# Shaping an antibody against a CBM2 domain

The surface this antibody Fv covers is mostly beta strand, with two tryptophans among smaller, largely polar side chains, and it extends to the start of the target chain. The target is a CBM2 domain-containing protein from Actinomycetes, possibly just one domain of it.

Target sequence: MSLNSWNGGFVATVTVTAGSSGTNGWTVSMTLPSGATITNTWNAQASGTSGAVRFTNVSYNGRIAAGQSTQFGFQGTGSATGMTPSCTAS

Starting design: VH: QVQLVQSGAEVKKPGASVKVSCKASGYTSGFYFIHWVRQAPGQRLEWMGWILPVAGITRYSQKFQDRVTITRDTSTTTAYMELSSLRSEDTAVYYCALEDLVDKGQGFGIWGQGTMVTVSS VL: DIVMTQSPDSLAVSLGERATINCKSSQSLFDSYYQKDALAWYQQKPGQPPNLLIYWASTRASGVPDRFSGSGSGTDFTLTISSLQAEDVAVYYCHQGLNNSYTFGGGTKVEIK

A model of the two together, with the target as the first chain:
């Protein structure tokens, strides 16, 4: 995950890489630190705006060939320090 | 691979505005900042601001925030920098530069050729 | 704003000798998320855009000769050209990117003695 932060805001960019079998859909889970709120998400669907959030693929980026990657991103308010994404392929 | 091509030189009078374009060509993920940096003759580089084209998010330097507007057109992969209320000290070369967000920390690895803006009465 | 101060303003070095350029920031450039210093070095020749040499204080950009190296941390950084060549005559800028707000140093002109 790439993180670009400033006072009161942030932009996160997440790379999802398929393993040797590829993937046909993906989910990335993360927990936002207290006070951080998502205000916009692109190339993914977010389950919520704070706390525990799941990001799932959209219609055009769920299929990833073996060893290839896709990216999604989101912006928010507050501090994103301490975010640790975990990824599960479906 | 990715190239940044800027619009041509401009001559402006004090009080006018200038709008410089920066077209990204080649294959991109859309996950990059486009920065605007200027350099007056014999002076240091000055960062003016950035835009994230995929989302339209911008940030501006304090020095320029009241006079600069950075926009984009996603259909043409072009970013624009508009500087208003021009003064003679705004005479400079204006660069656009790309910062890759996927591999954060590469700095500004791709630069446009620069656009000379001359402000004279 | 983080002030970036370079020294010297100009430097004359014989071909094949070492050139050393210093950069000092008014506050620490340490990025707590990346655990690295948000410091880059650029080379600029007349009439050309800057060219990235070093990022994260010490990582050489792709295609940059290994005679260029970056070192330092916190507030004090150094660019070293281990064996100056004719094509290295340029102005060199340090650059900070902490908190996605950016500042350049005043530049150091490197010439052949």
């Amino acid at each position: 995950m790439s993180l670009n932060s400033w006072n009161g805001g942030f932009v996160a960019t997440v790379t999802v890489t398929a393993g040797s079998s590829g993937t046909n859909g993906w989910t990335v889970s993360m927990t936002l630190p207290s006070g951080a709120t998502i205000t916009n998400t692109w190339n993914a669907q977010a389950s919520g705006t704070s706390g525990a959030v799941r990001f799932t693929n959209v219609s055009y980026n769920g299929r990833i060939a073996a060893g290839q990657s896709t990216q999604f991103g989101f912006q928010g308010t507050g501090s994103a320090t301490g975010m640790t994404p975990s990824c599960t392929a479906s | 691979q990715v190239q940044l091509v800027q619009s041509g030189a401009e001559v402006k009078k004090p009080g006018a505005s200038v709008k410089v374009s920066c077209k990204a060509s080649g294959y991109t993920s859309g996950f990059y900042f486009i920065h605007w940096v200027r350099q007056a003759p014999g002076q240091r580089l000055e960062w003016m601001g950035w835009i994230l084209p995929v989302a339209g998010i911008t940030r501006y330097s304090q020095k320029f925030q009241d006079r600069v507007t950075i926009t984009r057109d996603t259909s043409t992969t072009t970013a624009y920098m508009e500087l208003s209320s021009l003064r003679s000290e705004d005479t400079a070369v204006y660069y656009c530069a790309l910062e890759d967000l996927v591999d954060k920390g590469q700095g500004f690895g791709i630069w446009g050729q620069g656009t000379m803006v001359t402000v004279s009465s | 704003d983080i002030v970036m101060t370079q020294s010297p303003d100009s430097l004359a070095v014989s071909l094949g000798e070492r050139a050393t350029i210093n950069c000092k920031s008014s506050q620490s450039l340490f990025d707590s998320y990346y655990q690295k210093d948000a410091l880059a070095w650029y080379q600029q020749k007349p009439g050309q855009p800057p060219n990235l040499l070093i990022y994260w204080a010490s990582t050489r950009a792709s295609g940059v000769p290994d005679r260029f190296s970056g070192s330092g941390s916190g507030t004090d950084f150094t660019l070293t050209i281990s064996s100056l060549q004719a094509e290295d005559v340029a102005v060199y800028y340090c650059h900070q990117g902490l908190n996605n707000s950016y500042t350049f140093g005043g530049g150091t002109k490197v010439e052949i003695k």

Binder residues carry the prefix HC (heavy chain) or LC (light chain), and unprefixed residues belong to the target. Numbering runs sequentially along each chain, not by an antibody scheme. Every structure and outcome here comes from prediction, with no affinity measured. Each candidate makes several swaps in the template, the best design so far, and is compared with it.

## 1. HC F31Y, HC L52Y, HC K104L

What happens when two tyrosines arrive and a lysine becomes leucine?

Result: The candidate is predicted to be severely damaging. In the template, HC Phe31 and HC Leu52 both lie against Trp42, and HC Lys104 hydrogen-bonds to Asn4. The candidate cannot be placed reliably on the target, so no single swap can be blamed.

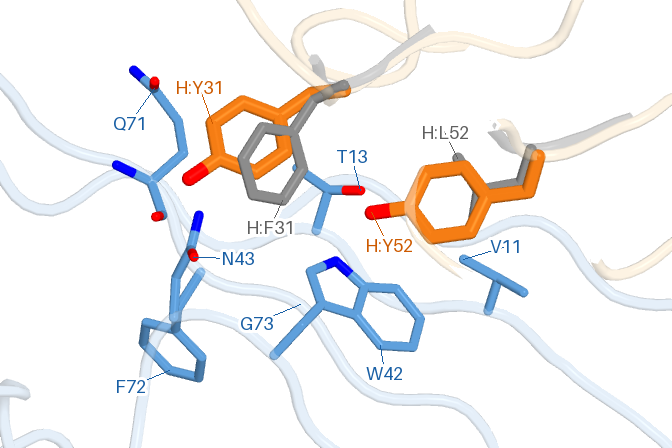
HC F31Y and HC L52Y overlaid on the template's pose near Val11, Trp42 and Phe72, with old side chains gray, new ones orange and target residues blue. The close-ups each come from a single predicted structure, whose polar contacts are dashed; the text follows the consensus of the predictions, so the two can differ.

## 2. HC I57V, LC Y34G

How does the interface take two smaller side chains?

Result: The pair is predicted to be tolerated, with no clear change, so the template stays. HC Val57 keeps Gln75 but lets go of Trp42, while LC Gly34 gives up the tyrosine's hydrogen bonds to Ser2 and the Leu3 backbone. The contacts do not explain why these losses cost so little.

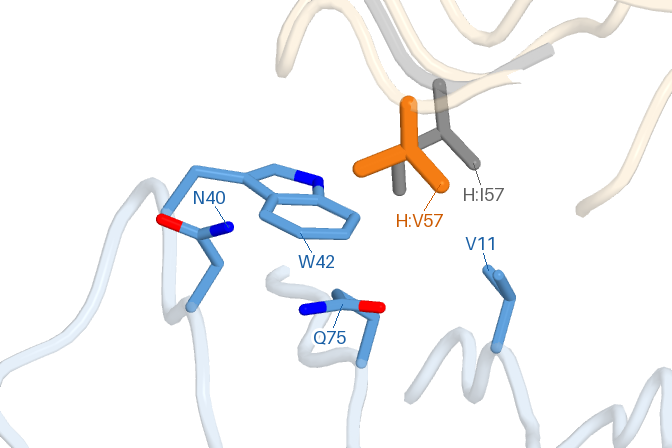
HC I57V beside Trp42 and Gln75.

## 3. HC F33Y, HC L52F, HC L101I, LC Y33T

What follows from changing four loops at once?

Result: These swaps are predicted to be highly damaging. They alter residues that meet Asn4, Trp42, Ser2 and Met1, respectively. No dependable complex emerges, leaving the cause open.

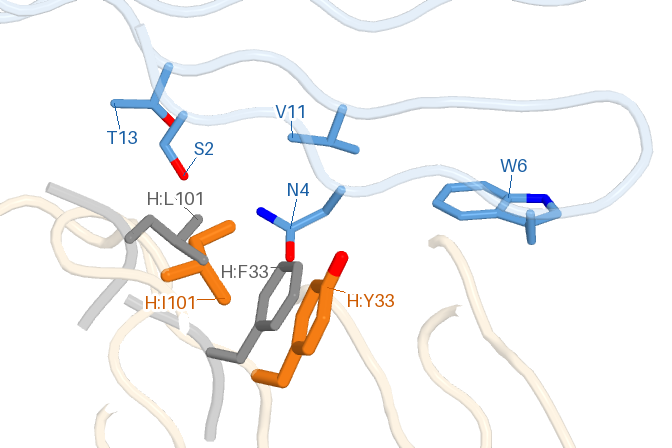
HC L101I and HC F33Y near Ser2, Asn4 and Val11.

## 4. HC K104N, LC Y33F

Does it matter if one residue sheds a charge and another a hydroxyl?

Result: The change is predicted to be advantageous, and this candidate becomes the template. LC Phe33 loses the tyrosine's hydrogen bond to the Met1 backbone, but its packing spreads from Met1 and Leu3 to include Ser2, Met83, Thr84 and Pro85. This largely nonpolar patch probably suits a ring with no hydroxyl to satisfy. HC Asn104 drops the lysine's bond to Asn4 and only grazes Met1, though neither swap is tested alone.

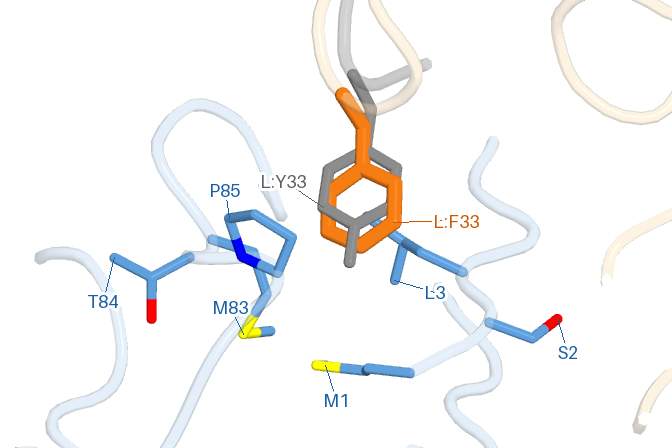
LC Y33F among Met1, Leu3, Met83 and Pro85.

## 5. HC F33W, HC R59Q, LC Y34K

What if a ring grows and a positive charge moves between chains?

Result: A strongly damaging effect is predicted. The template sets HC Phe33 against Asn4 and HC Arg59 against Trp6, with LC Tyr34 bonding to the Leu3 backbone. Where their replacements sit is too uncertain to interpret.

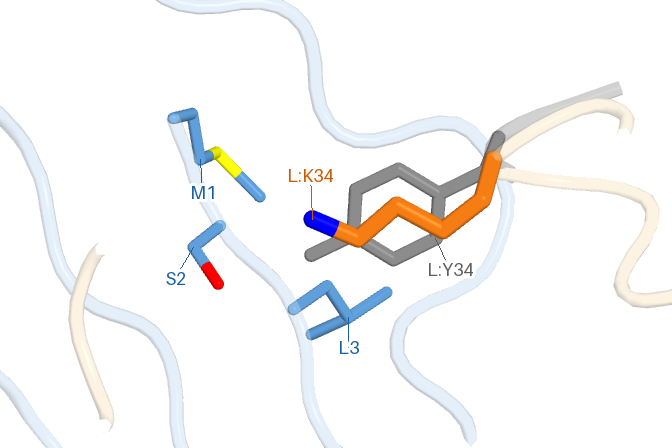
LC Y34K beside Met1, Ser2 and Leu3.

## 6. HC V102I, LC F33Y, LC N100G

How does the hydroxyl's return play out alongside an isoleucine and a glycine?

Result: This combination is predicted to be damaging. HC Ile102 still rests on Gln71, and LC Gly100 keeps the backbone bond to Ser5 while losing Trp6. LC Tyr33 regains its bond to Met1 but leaves Ser2, Met83, Thr84 and Pro85, which suggests that the broader packing is worth more than that bond.

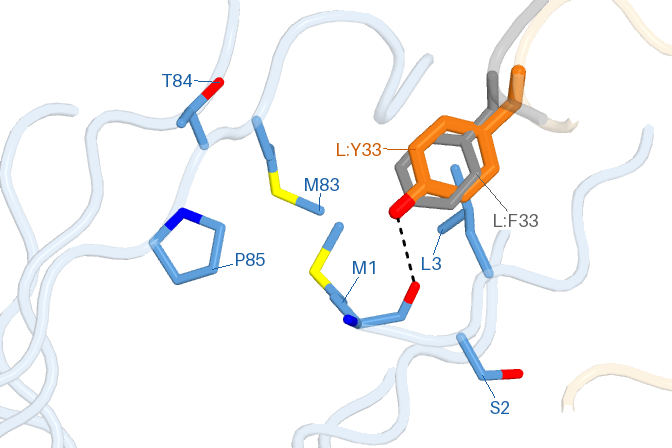
LC F33Y with Met1, Leu3, Met83 and Pro85.

## 7. HC F33I, HC R59K, LC Y102F

What comes of three swaps that preserve broad chemical character?

Result: Together they are predicted to be severely damaging. Beforehand, HC Phe33 presses on Asn4, LC Tyr102 brushes it, and HC Arg59 meets Trp6. Isoleucine and lysine lack the flat faces they replace, which may matter, but there is no trustworthy pose to check.

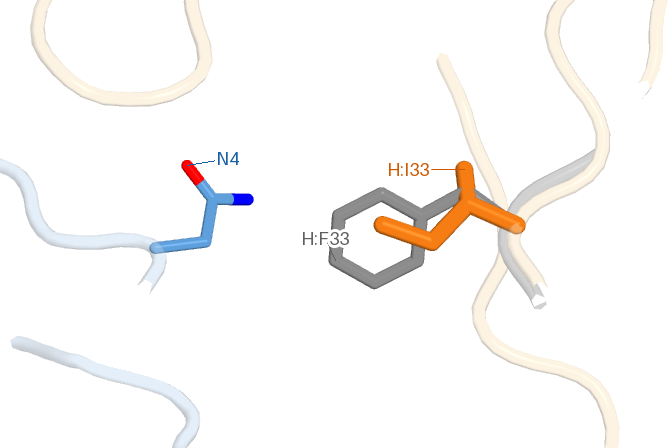
HC F33I overlaid on the template's pose beside Asn4.

## 8. HC F31H, HC V54I, HC Q106R, LC N100G

Suppose the glycine comes with histidine, isoleucine and arginine?

Result: The set is predicted to be advantageous, and all four swaps enter the template. HC His31 leaves Trp42 but stays against Thr13, Gln71 and Phe72, adding hydrogen bonds to Asn43 and the Gln71 backbone. A polar ring plausibly fits this mixed surface. HC Arg106 bonds to Asn4 and the Leu3 backbone, where glutamine made no lasting contact. HC Ile54 retains Trp42, and LC Gly100 retains Ser5. The credit belongs to the group.

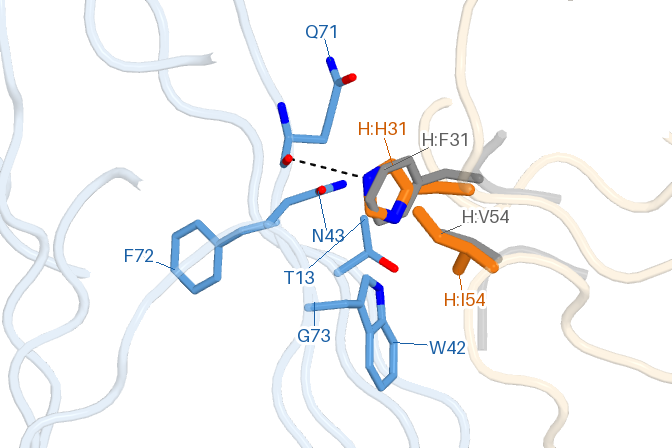
HC F31H and HC V54I near Trp42, Asn43 and Gln71.

## 9. HC L52Y, HC V102L, LC F33R, LC G100D

How do two new charges fare with a tyrosine and a leucine?

Result: They are predicted to be highly damaging. No reliable arrangement replaces the old contacts with Trp42, Gln71, the Met1 patch and Ser5. Arginine facing nonpolar residues is one plausible cause, and crowding by tyrosine near Trp42 is another.

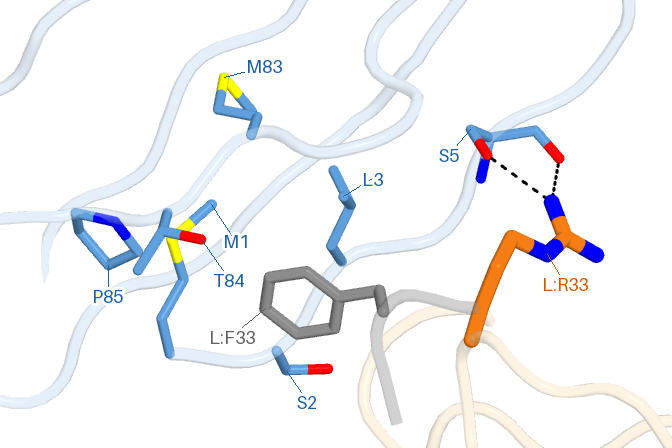
LC F33R near Met1, Leu3 and Met83.

## 10. HC V102I, HC G107A, LC G97S

What does a little extra bulk at three positions do?

Result: It is predicted to be advantageous, giving a new template. HC Ile102 meets Gln71 as valine did, and neither replaced glycine nor its successor holds a target contact. Elsewhere, HC Phe33 gains Val11 and HC Glu99 bonds to Asn4. The swaps may act indirectly by settling the loops.

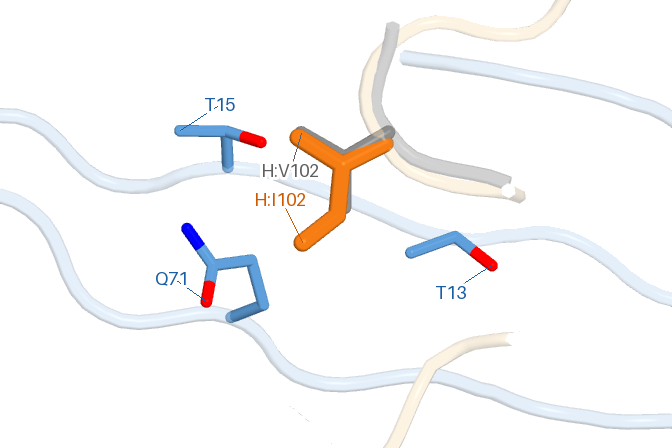
HC V102I beside Thr13, Thr15 and Gln71.

## 11. HC I54F, HC L101S, HC N104H, LC F33M

What if rings appear at two positions and vanish from another, while a leucine becomes serine?

Result: The candidate is predicted to be strongly damaging. HC Phe54 adds Asn43 to its Trp42 contact, while HC His31 loses its bond to Asn43. HC Ser101 bonds to Gln71 in place of Ser2. HC His104 abandons Ser2 and Asn4, which the template's asparagine now reaches, and LC Met33 keeps only Met1 and Leu3. A looser hold on the target's first residues may explain the decline.

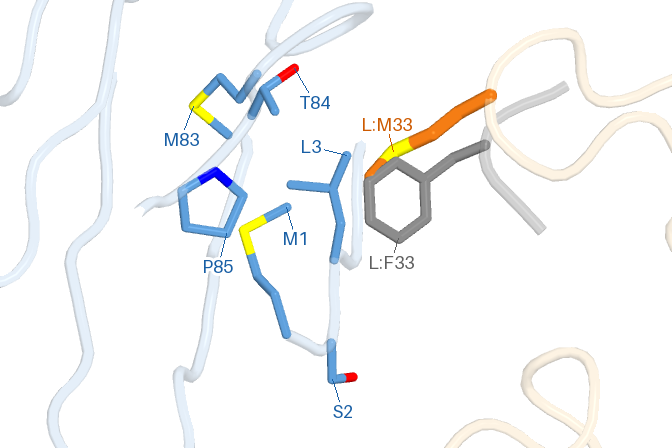
LC F33M with Met1, Leu3, Met83 and Pro85.

## 12. HC F33Y, HC L101Q

How does this strand surface receive two more polar side chains?

Result: A damaging effect is predicted. HC Gln101 keeps the backbone bond to Ser2 and adds a bond to Thr13. However, HC Tyr33 only skims Asn4 and Val11, and HC His31 loses Thr13, Asn43 and Phe72. The new bond seems not to repay the disturbed contacts.

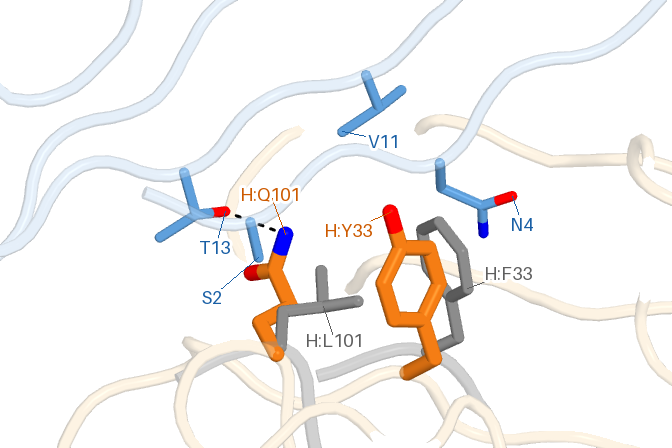
HC L101Q and HC F33Y near Asn4, Val11 and Thr13.

## 13. HC F33H, LC F33L

What happens when histidine and leucine stand in for two phenylalanines?

Result: The pair is predicted to be severely damaging. The original rings cover Asn4 and Val11 on one hand and the Met1 patch on the other. Smaller replacements may fill these spaces poorly, although the candidate's placement is unresolved.

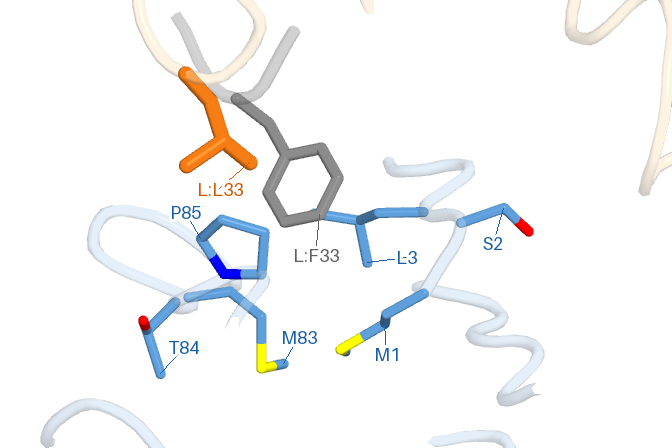
LC F33L overlaid on the template's pose near Met1, Leu3 and Pro85.

## 14. HC L52F, HC I54V, LC Y34F

What about shifting bulk around Trp42 while removing a hydroxyl?

Result: This is predicted to be highly damaging. Both HC positions originally touch Trp42, and LC Tyr34 bonds to the Leu3 backbone. No credible pose remains. Since candidate 2 tolerates losing that tyrosine and earlier templates carry HC Val54, suspicion falls on HC Phe52.

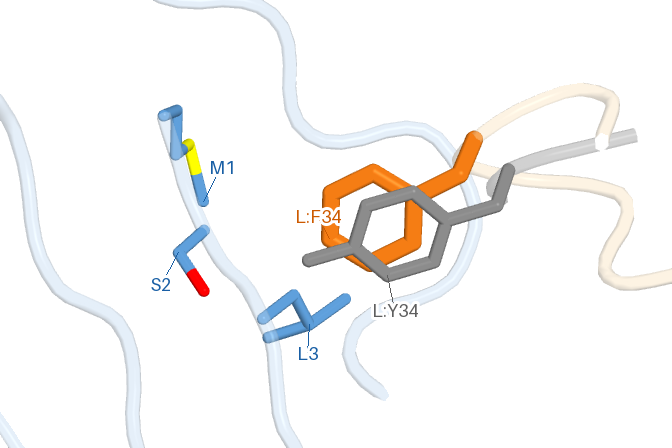
LC Y34F beside Ser2 and Leu3.

## 15. HC I57V, HC I102P, LC F33Y

How does a loop proline combine with two familiar swaps?

Result: The trio is predicted to be strongly damaging. HC Val57 keeps Gln75 and gains Trp42, but HC Pro102 leaves Gln71, and LC Tyr33 again trades Met83 and Pro85 for a bond to Met1. HC Phe33 also loses its packing, perhaps because proline reshapes the neighboring loop.

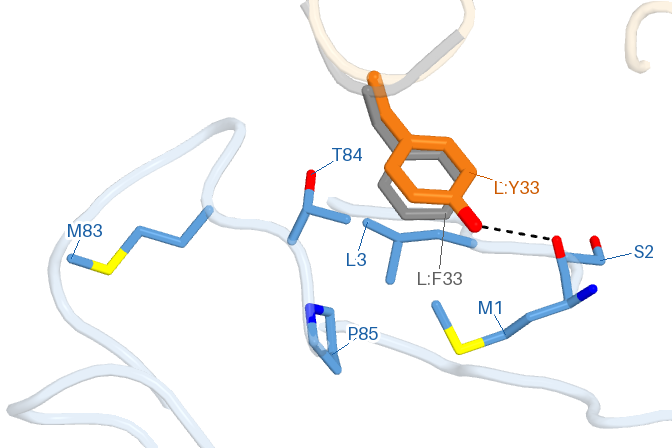
LC F33Y near Met1, Met83 and Pro85.

## 16. HC F33W, HC I102Y

What do two larger aromatic side chains bring?

Result: Their effect is predicted to be severely damaging. HC Trp33 still covers Asn4 and Val11, while HC Tyr102 exchanges Gln71 for packing and a hydrogen bond at Thr15. HC His31 loses Thr13, Asn43 and Phe72, possibly displaced by the added bulk.

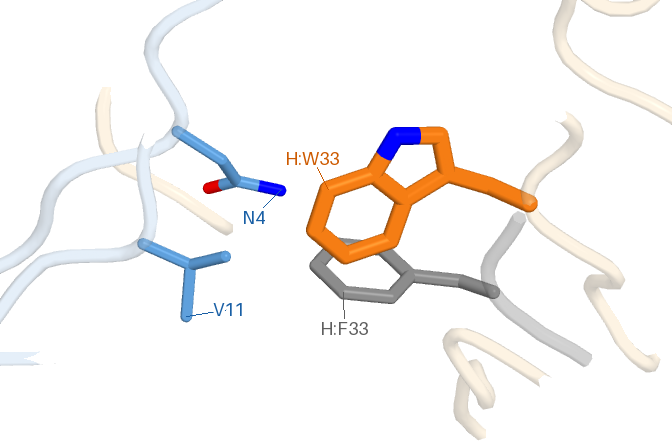
HC F33W beside Asn4 and Val11.

## What the target wants

Candidate 10 is the best overall, predicted to be far better than the start, with a confidently modelled interface. It carries HC F31H, V54I, V102I, K104N, Q106R and G107A, plus LC Y33F, G97S and N100G.

Final design: VH: QVQLVQSGAEVKKPGASVKVSCKASGYTSGHYFIHWVRQAPGQRLEWMGWILPIAGITRYSQKFQDRVTITRDTSTTTAYMELSSLRSEDTAVYYCALEDLIDNGRAFGIWGQGTMVTVSS VL: DIVMTQSPDSLAVSLGERATINCKSSQSLFDSFYQKDALAWYQQKPGQPPNLLIYWASTRASGVPDRFSGSGSGTDFTLTISSLQAEDVAVYYCHQSLNGSYTFGGGTKVEIK

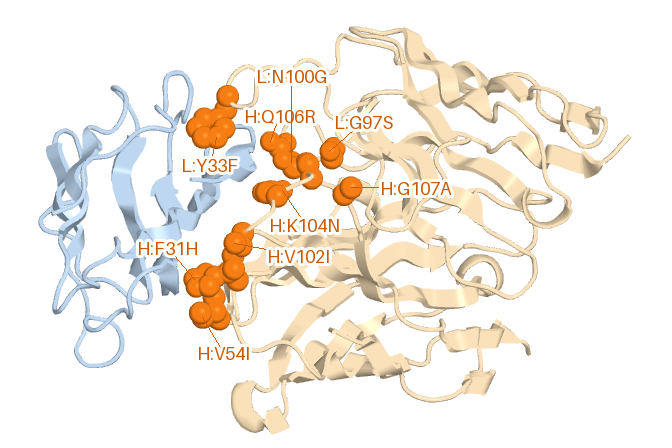
The final complex, with the target pale blue, the binder pale orange and side chains that differ from the start shown as orange spheres.

Because swaps always come in groups, preferences at single positions are inferences. The predictions favor phenylalanine at LC 33, spanning Met1, Leu3, Met83 and Pro85, and at HC 33, over Asn4 and Val11. They favor a small polar ring at HC 31 that bonds to Asn43, aliphatic side chains at HC 52 and HC 54 around Trp42, and a branched aliphatic at HC 102 against Gln71.

From Ser2 to Ser5, the favored design offers hydrogen-bond partners: HC Glu99, HC Asn104, HC Arg106, LC Tyr34 and the backbones of HC Leu101 and LC Gly100. HC Trp50 and HC Arg59 cover Trp6.

The predictions argue against replacing either position-33 phenylalanine, putting aromatics at HC 52, placing proline or tyrosine at HC 102, and gaining a hydrogen bond at the cost of broad packing.